The target is a DUF3304 domain-containing protein from Chromobacterium.

Target sequence: MWLTVCAGLAACQTPESAKRKLVSATFVNVDPSSQVRFASFDGNSVCSSSGDTCSVWLPEQWQPGRRAIVKWTQDPSPERNADGSKRPPYGPGGTTTRELDHWRDMHDNNRVLLALNVEVPRYASPYDLELVFLPCKRVAVLIDAADIRRVMGNLPGGQEYEAEIRRRLGAAGDCQPPRVGE

Starting minibinder sequence: MTKREKQVQELKDFAKKEFGVNLAFPNSEEDWEFVVEVPVTPISEEDYSELDIEVFKAVDEKIKKL

Computed backbone of the complex, before any changes:
């Protein structure tokens, strides 16, 4: 809602800094140790880059100091439920089965919800919202076209593209959690 | 234990005791950014609360006093 409460002003209009643009909202996971099943940015759904279409409203002008909460759900054990049971096979012809459906219903209990409060990066104008999930529970937020091209542009094909994204974002194999004893 | 390790453990203990959540500190010792971790059982996007906002506020205040 961009309507403002404007008492006594000749122009009850949304301030320029409150004007917003609708951009595509996608995520990519380059953490090989887990799967990301759901993501959001300030409560707005963000879709997998290979899945559905999601959008979010972003201010047209970048606001210094603005923060956002990124949430995502990780599946740390995609092939096992908490009871130790393995994913059942598909039925003939790749069809689902009662056993597979039941296993999947129970599998939703294996997920972990993560939340991170991030500073919204500077942008000249909002181009897209891209979330990059990295090893060690790190998240890169990309909005400006230049940053998206720098990180996501001209990527190698095949298996190497995730490693190159990690390299560009300074996450190439280094996981530096707070060290115990340091 | 280093000073930072003690501080991190105190923050983790505080968050667990007060909110029942885990904290992870994914960055170097110069950075106090943290991730709130909640086991989701059975939770959908519609069911999660504003608990994370309270956690961020409370933990940030303790970090400022370090």
């Amino acid at each position: 809602m961009w309507l403002t409460v404007c008492a006594g002003l000749a122009a009850c209009q949304t301030p320029e800094s409150a004007k917003r643009k609708l951009v595509s909202a996608t995520f990519v996971n380059v953490d090989p140790s887990s799967q990301v099943r759901f993501a959001s940015f300030d409560g707005n759904s963000v879709c997998s880059s290979s899945g559905d279409t999601c959008s979010v409203w972003l201010p047209e002008q970048w606001q210094p100091g603005r923060r956002a909460i990124v949430k995502w759900t990780q599946d740390p054990s995609p092939e096992r439920n908490a009871d130790g049971s393995k994913r059942p096979p598909y039925g003939p012809g790749g069809t689902t089965t009662r056993e597979l459906d039941h296993w999947r219903d129970m599998h939703d209990n294996n997920r972990v919800l993560l939340a991170l409060n991030v500073e919204v990066p500077r942008y000249a104008s909002p181009y897209d919202l891209e979330l990059v999930f990295l090893p060690c529970k790190r998240v890169a937020v990309l909005i400006d076209a230049a940053d998206i091209r720098r990180v996501m542009g001209n990527l190698p094909g095949g298996q190497e593209y995730e490693a190159e994204i990690r390299r560009r974002l300074g996450a190439a194999g280094d996981c530096q959690p707070p060290r115990v004893g340091e | 234990m280093t000073k930072r390790e003690k501080q991190v453990q105190e923050l983790k203990d505080f968050a667990k005791k007060e909110f029942g959540v885990n904290l992870a500190f994914p960055n170097s010792e110069e950075d106090w950014e943290f991730v709130v971790e909640v086991p989701v059982t059975p939770i959908s996007e519609e069911d999660y609360s504003e608990l994370d906002i309270e956690v961020f506020k409370a933990v940030d205040e303790k970090i400022k006093k370090l």

All structures and binding outcomes described here were computed, and none was measured.

## Trial 1: N27S + V40R

N27S + V40R was predicted to be harmless, and the starting design remained the parent sequence. Binder N27 had hydrogen-bonded to target R138; serine lost that bond, and binder P26 lost its own backbone bond to R138. Binder V40 had paired its backbone with target R111 and rested against R111, V112 and L113, whereas arginine lay against N110. The contacts do not explain why these losses cost so little.

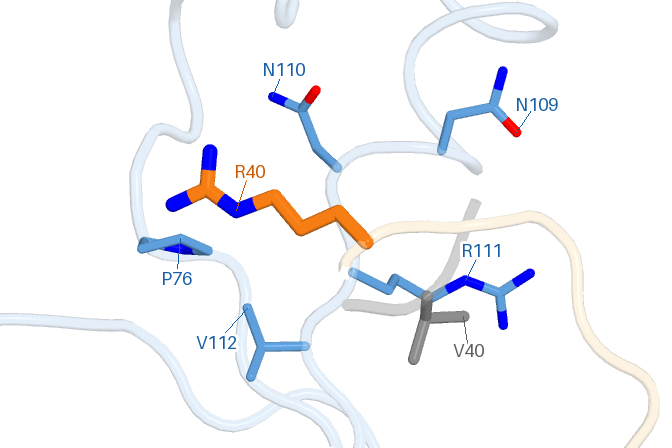
V40R is shown with the old binder overlaid on the new pose, the old side chain in gray, the new one in orange, and target residues including N110, R111 and V112 in blue. These views use one predicted model apiece and draw its polar contacts as dashes; the discussion ignores those that don't recur across predictions.

## Trial 2: E33D + F34L

With E33D + F34L, predicted binding was far weaker, and neither substitution was kept. Binder E33 had leaned on target L116, while binder F34 only grazed target A115 and L116. The variant could not be placed reliably, so its contacts are unknown. A shorter acid or the loss of an aromatic ring may have unsettled the loop leading into the binder's second strand.

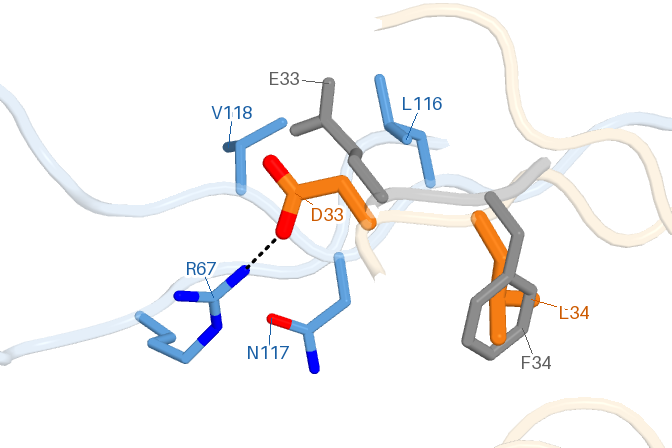
E33D + F34L is shown with target R67, L116, N117 and V118.

## Trial 3: E5D + F25L

The E5D + F25L variant was predicted to bind worse and was set aside. In the binder's first helix, E5 had brushed target V180, and aspartate made a hydrogen bond to the backbone of target G181. Binder F25 had lightly touched target P178, while leucine made no lasting contact. The ring may have supported the binder's own fold, but the two effects cannot be separated.

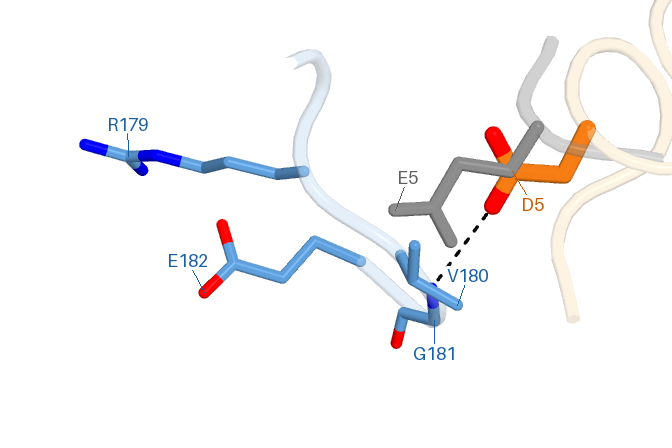
E5D is shown beside target R179, V180, G181 and E182.

## Trial 4: I43K + Y48F

I43K + Y48F was superior by the score, and both substitutions entered the parent sequence. They sat in the binder's second helix, where neither residue at position 43 held a steady target contact. Binder Y48 had lain against target K71 and L113; phenylalanine met L113 and A115, and binder V38 also settled against L113. Removing the hydroxyl plausibly suited this nonpolar patch, although either substitution could have supplied the gain.

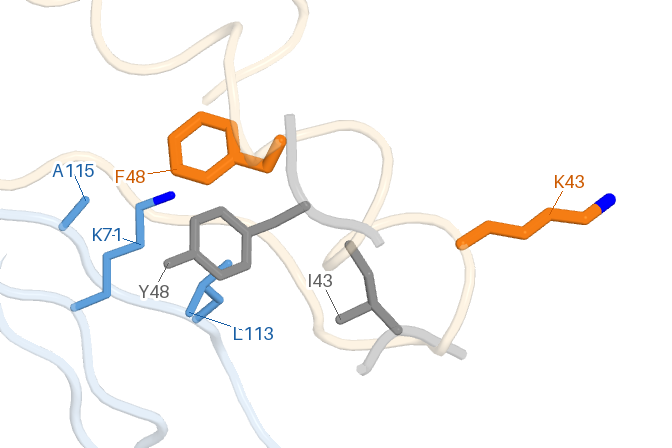
I43K + Y48F is shown with target K71, L113 and A115, the old binder overlaid on the new pose.

## Trial 5: V40W

V40W was predicted to be helpful and was carried forward. At this binder loop position, tryptophan preserved valine's backbone hydrogen bond with target R111 and its contacts with R111 and L113, but gave up V112. Since it gained no new partner, the benefit may reflect a broad indole ring covering the leucine and the aliphatic stem of the arginine more fully.

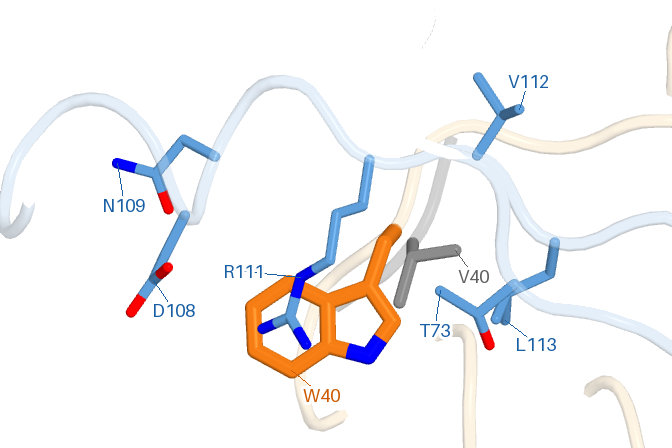
V40W is shown among target T73, D108, N109, R111, V112 and L113.

## Trial 6: P26I + W40V

Predicted binding was weaker with P26I + W40V, so the parent sequence stood. Binder P26 had skimmed target C136, K137, R138 and P177, and isoleucine pressed more firmly on R138. Valine at binder position 40 recovered its contact with target V112, while binder E33 lost target L116. Removing the tryptophan probably contributed, given trial 5, but the effect of replacing the rigid proline was not isolated.

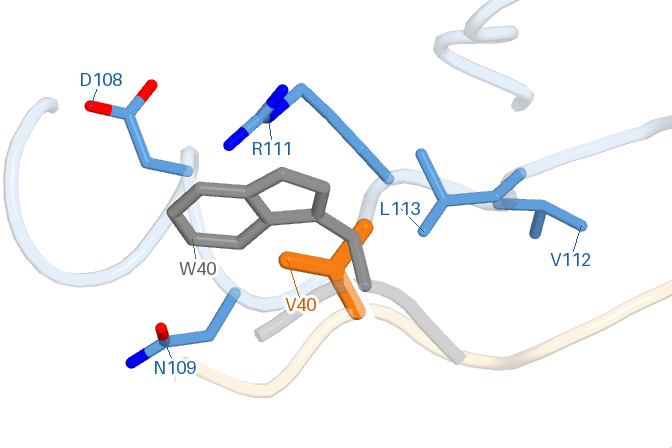
W40V is shown with target D108, N109, R111, V112 and L113.

## Trial 7: V38I + F48Y

V38I + F48Y was inferior by the score and was dropped. In the binder's second strand, isoleucine retained both the backbone pairing and the side-chain contact of V38 with target L113. Binder F48 had covered target L113, L114 and A115, whereas tyrosine had no stable partner. This fits a preference for a ring without a hydroxyl, though extra bulk at position 38 may also have mattered.

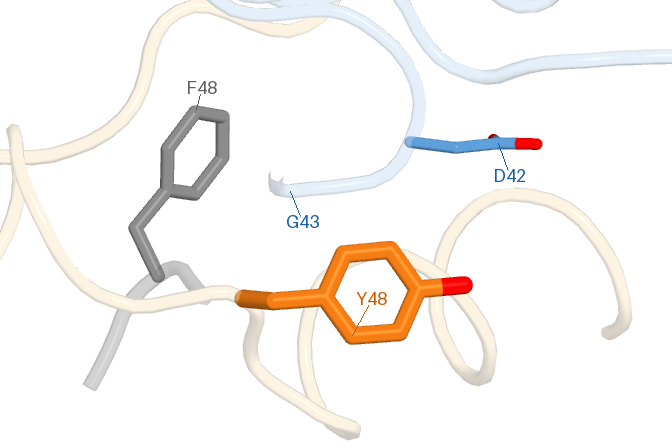
F48Y is shown with target D42 and G43, the old binder overlaid on the new pose.

## Trial 8: K43I

K43I was predicted to be very harmful, and lysine stayed. Binder K43 had no persistent target contact, yet with isoleucine the binder took a different pose, in which this residue formed a backbone hydrogen bond with target G43. This single reversion showed that position 43 mattered in its own right. One interpretation is that a charged surface residue discouraged an alternative arrangement that a hydrophobic one allowed.

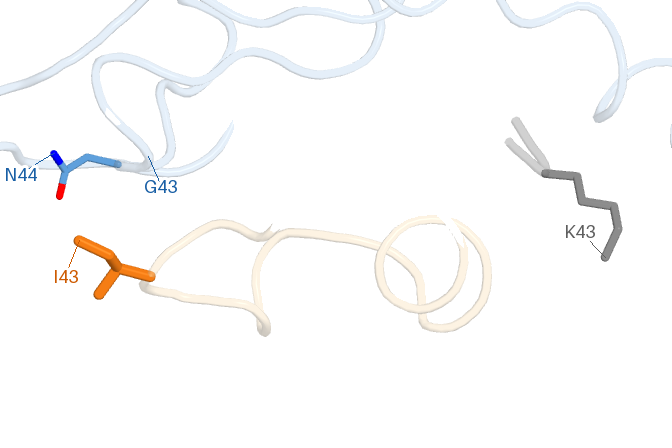
Binder K43I is shown with target G43 and N44, the old binder overlaid on the new pose.

## Trial 9: T2Y

The binder carrying T2Y was predicted to bind worse and was not retained. Near the binder's amino terminus, T2 had made glancing contact with target E182, and tyrosine found no regular partner. So small a contact change does not readily explain the result.

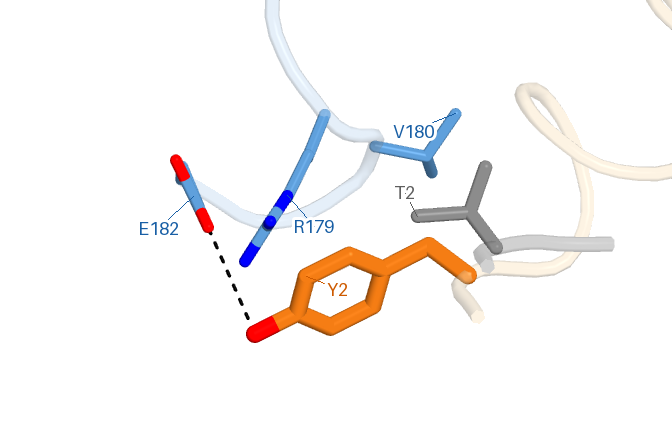
T2Y is shown with target R179, V180 and E182.

## Trial 10: E33V

E33V left predicted binding about the same, and the parent sequence kept glutamate. Binder E33 had rested on target L116, which the shorter valine scarcely reached. Neither the charge nor a close contact seemed essential here. That makes F34L a plausible cause of the loss in trial 2, although aspartate could have had a cost that valine did not.

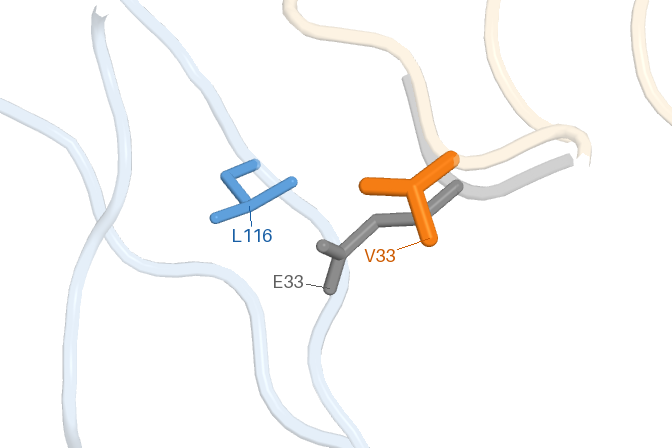
E33V is shown next to target L116.

## Trial 11: V38W + E45F

V38W + E45F was far inferior by the score and was discarded. Binder V38 and E45 had both touched target L113, with V38 also pairing with its backbone. No dependable pose emerged for the variant. Tryptophan may have been too large for the paired strand, or phenylalanine may have disturbed the second helix's fit.

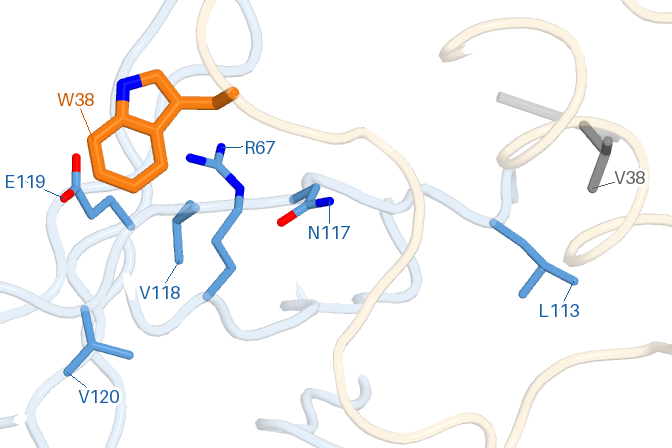
V38W is shown with target residues including R67, L113 and N117, the variant overlaid on the parent sequence's pose.

## Trial 12: V36I

V36I was predicted to be harmless but offered no clear gain, so valine stayed. Both residues made the same backbone hydrogen bond from the binder's second strand to target A115. Both are β-branched and suit a strand, which probably explains why an interaction made through the main chain tolerated the exchange.

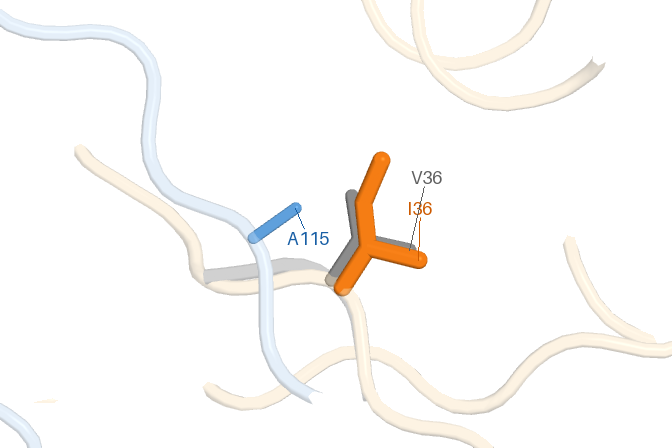
V36I is shown beside target A115.

## Trial 13: F56L

Predicted binding became weaker with F56L, which was not adopted. From the binder's third helix, F56 had spanned target I69, A115, L116 and N117, while leucine reached only I69 and N117. A new contact between binder W40 and target D108 did not compensate. The wide aromatic ring apparently covered this surface better than a smaller aliphatic side chain.

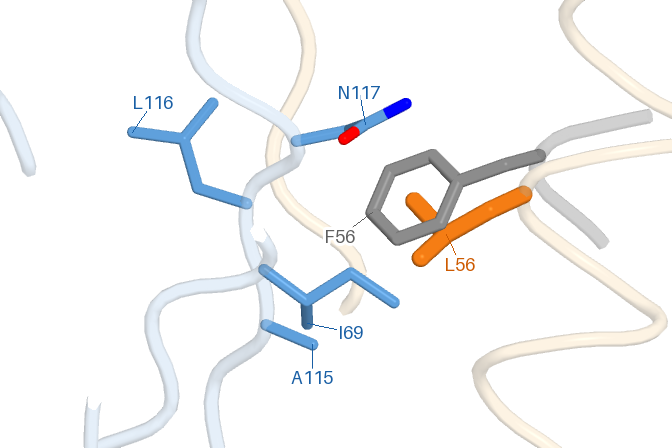
F56L is shown with target I69, A115, L116 and N117.

## Trial 14: T2M

T2M was neutral by the score, leaving the parent sequence unchanged. Methionine lost the faint contact between binder T2 and target E182 and established no other. Tyrosine had lost the same contact in trial 9, so its penalty probably came from something else, perhaps its rigid bulk.

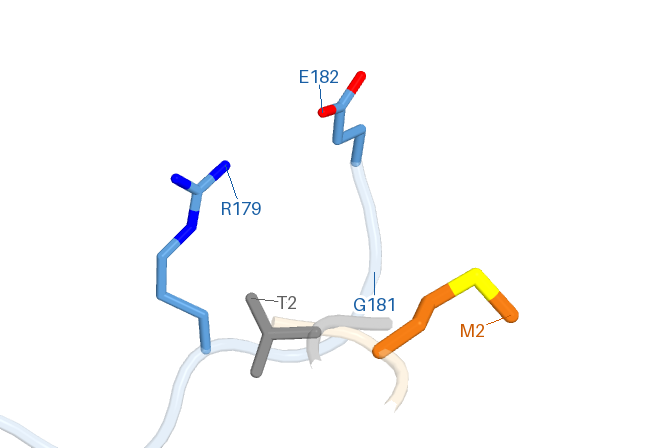
T2M is shown with target R179, G181 and E182.

## Trial 15: A24V

The A24V variant was predicted to bind better and became the parent sequence. In the binder's first strand, A24 had only just reached target K137, whereas valine sat firmly against it. The added methyl groups probably met the hydrocarbon part of the lysine, leaving its charged tip available for the salt bridge with binder E37.

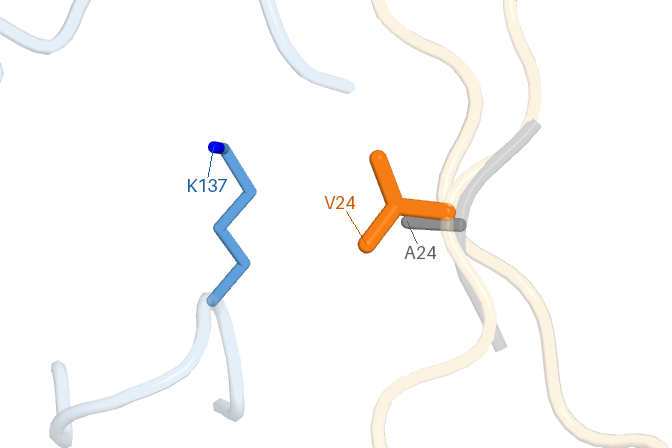
A24V is shown beside target K137.

## The final design and what the target favors

The best design overall carried A24V + V40W + I43K + Y48F. It was predicted to bind far better than the start, and its interface was modelled with confidence.

Final sequence: MTKREKQVQELKDFAKKEFGVNLVFPNSEEDWEFVVEVPWTPKSEEDFSELDIEVFKAVDEKIKKL

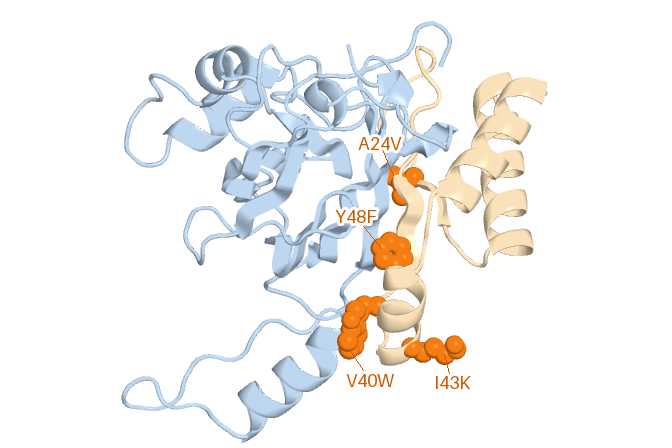
The whole final complex is shown with the target in pale blue, the binder in pale orange, and the side chains from A24V + V40W + I43K + Y48F as orange spheres.

The predictions favor a binder that pairs with the target's strand and adjoining loop, through backbone hydrogen bonds from binder V36, V38 and W40 to target A115, L113 and R111, respectively. Compact β-branched residues suited the binder strand, with valine or isoleucine accepted at position 36. Alongside, binder V35 touched target L114 and binder E37 formed a salt bridge with target K137, though neither was varied.

Around that strand, the predictions favor broad hydrophobic side chains on the binder: tryptophan at 40 against target R111 and L113, phenylalanine at 56 across target I69 and A115 to N117, and probably phenylalanine at 48 over target K71 and L113 to A115. They also favor valine over alanine at binder position 24, and lysine over isoleucine at 43, even without a direct contact.

The models argue against shrinking binder F56 to leucine, restoring isoleucine at 43 or placing tyrosine at 2. E33D + F34L and V38W + E45F, which altered the paired strand or its surroundings, brought large predicted losses and are best avoided, although the responsible member of each pair remains uncertain.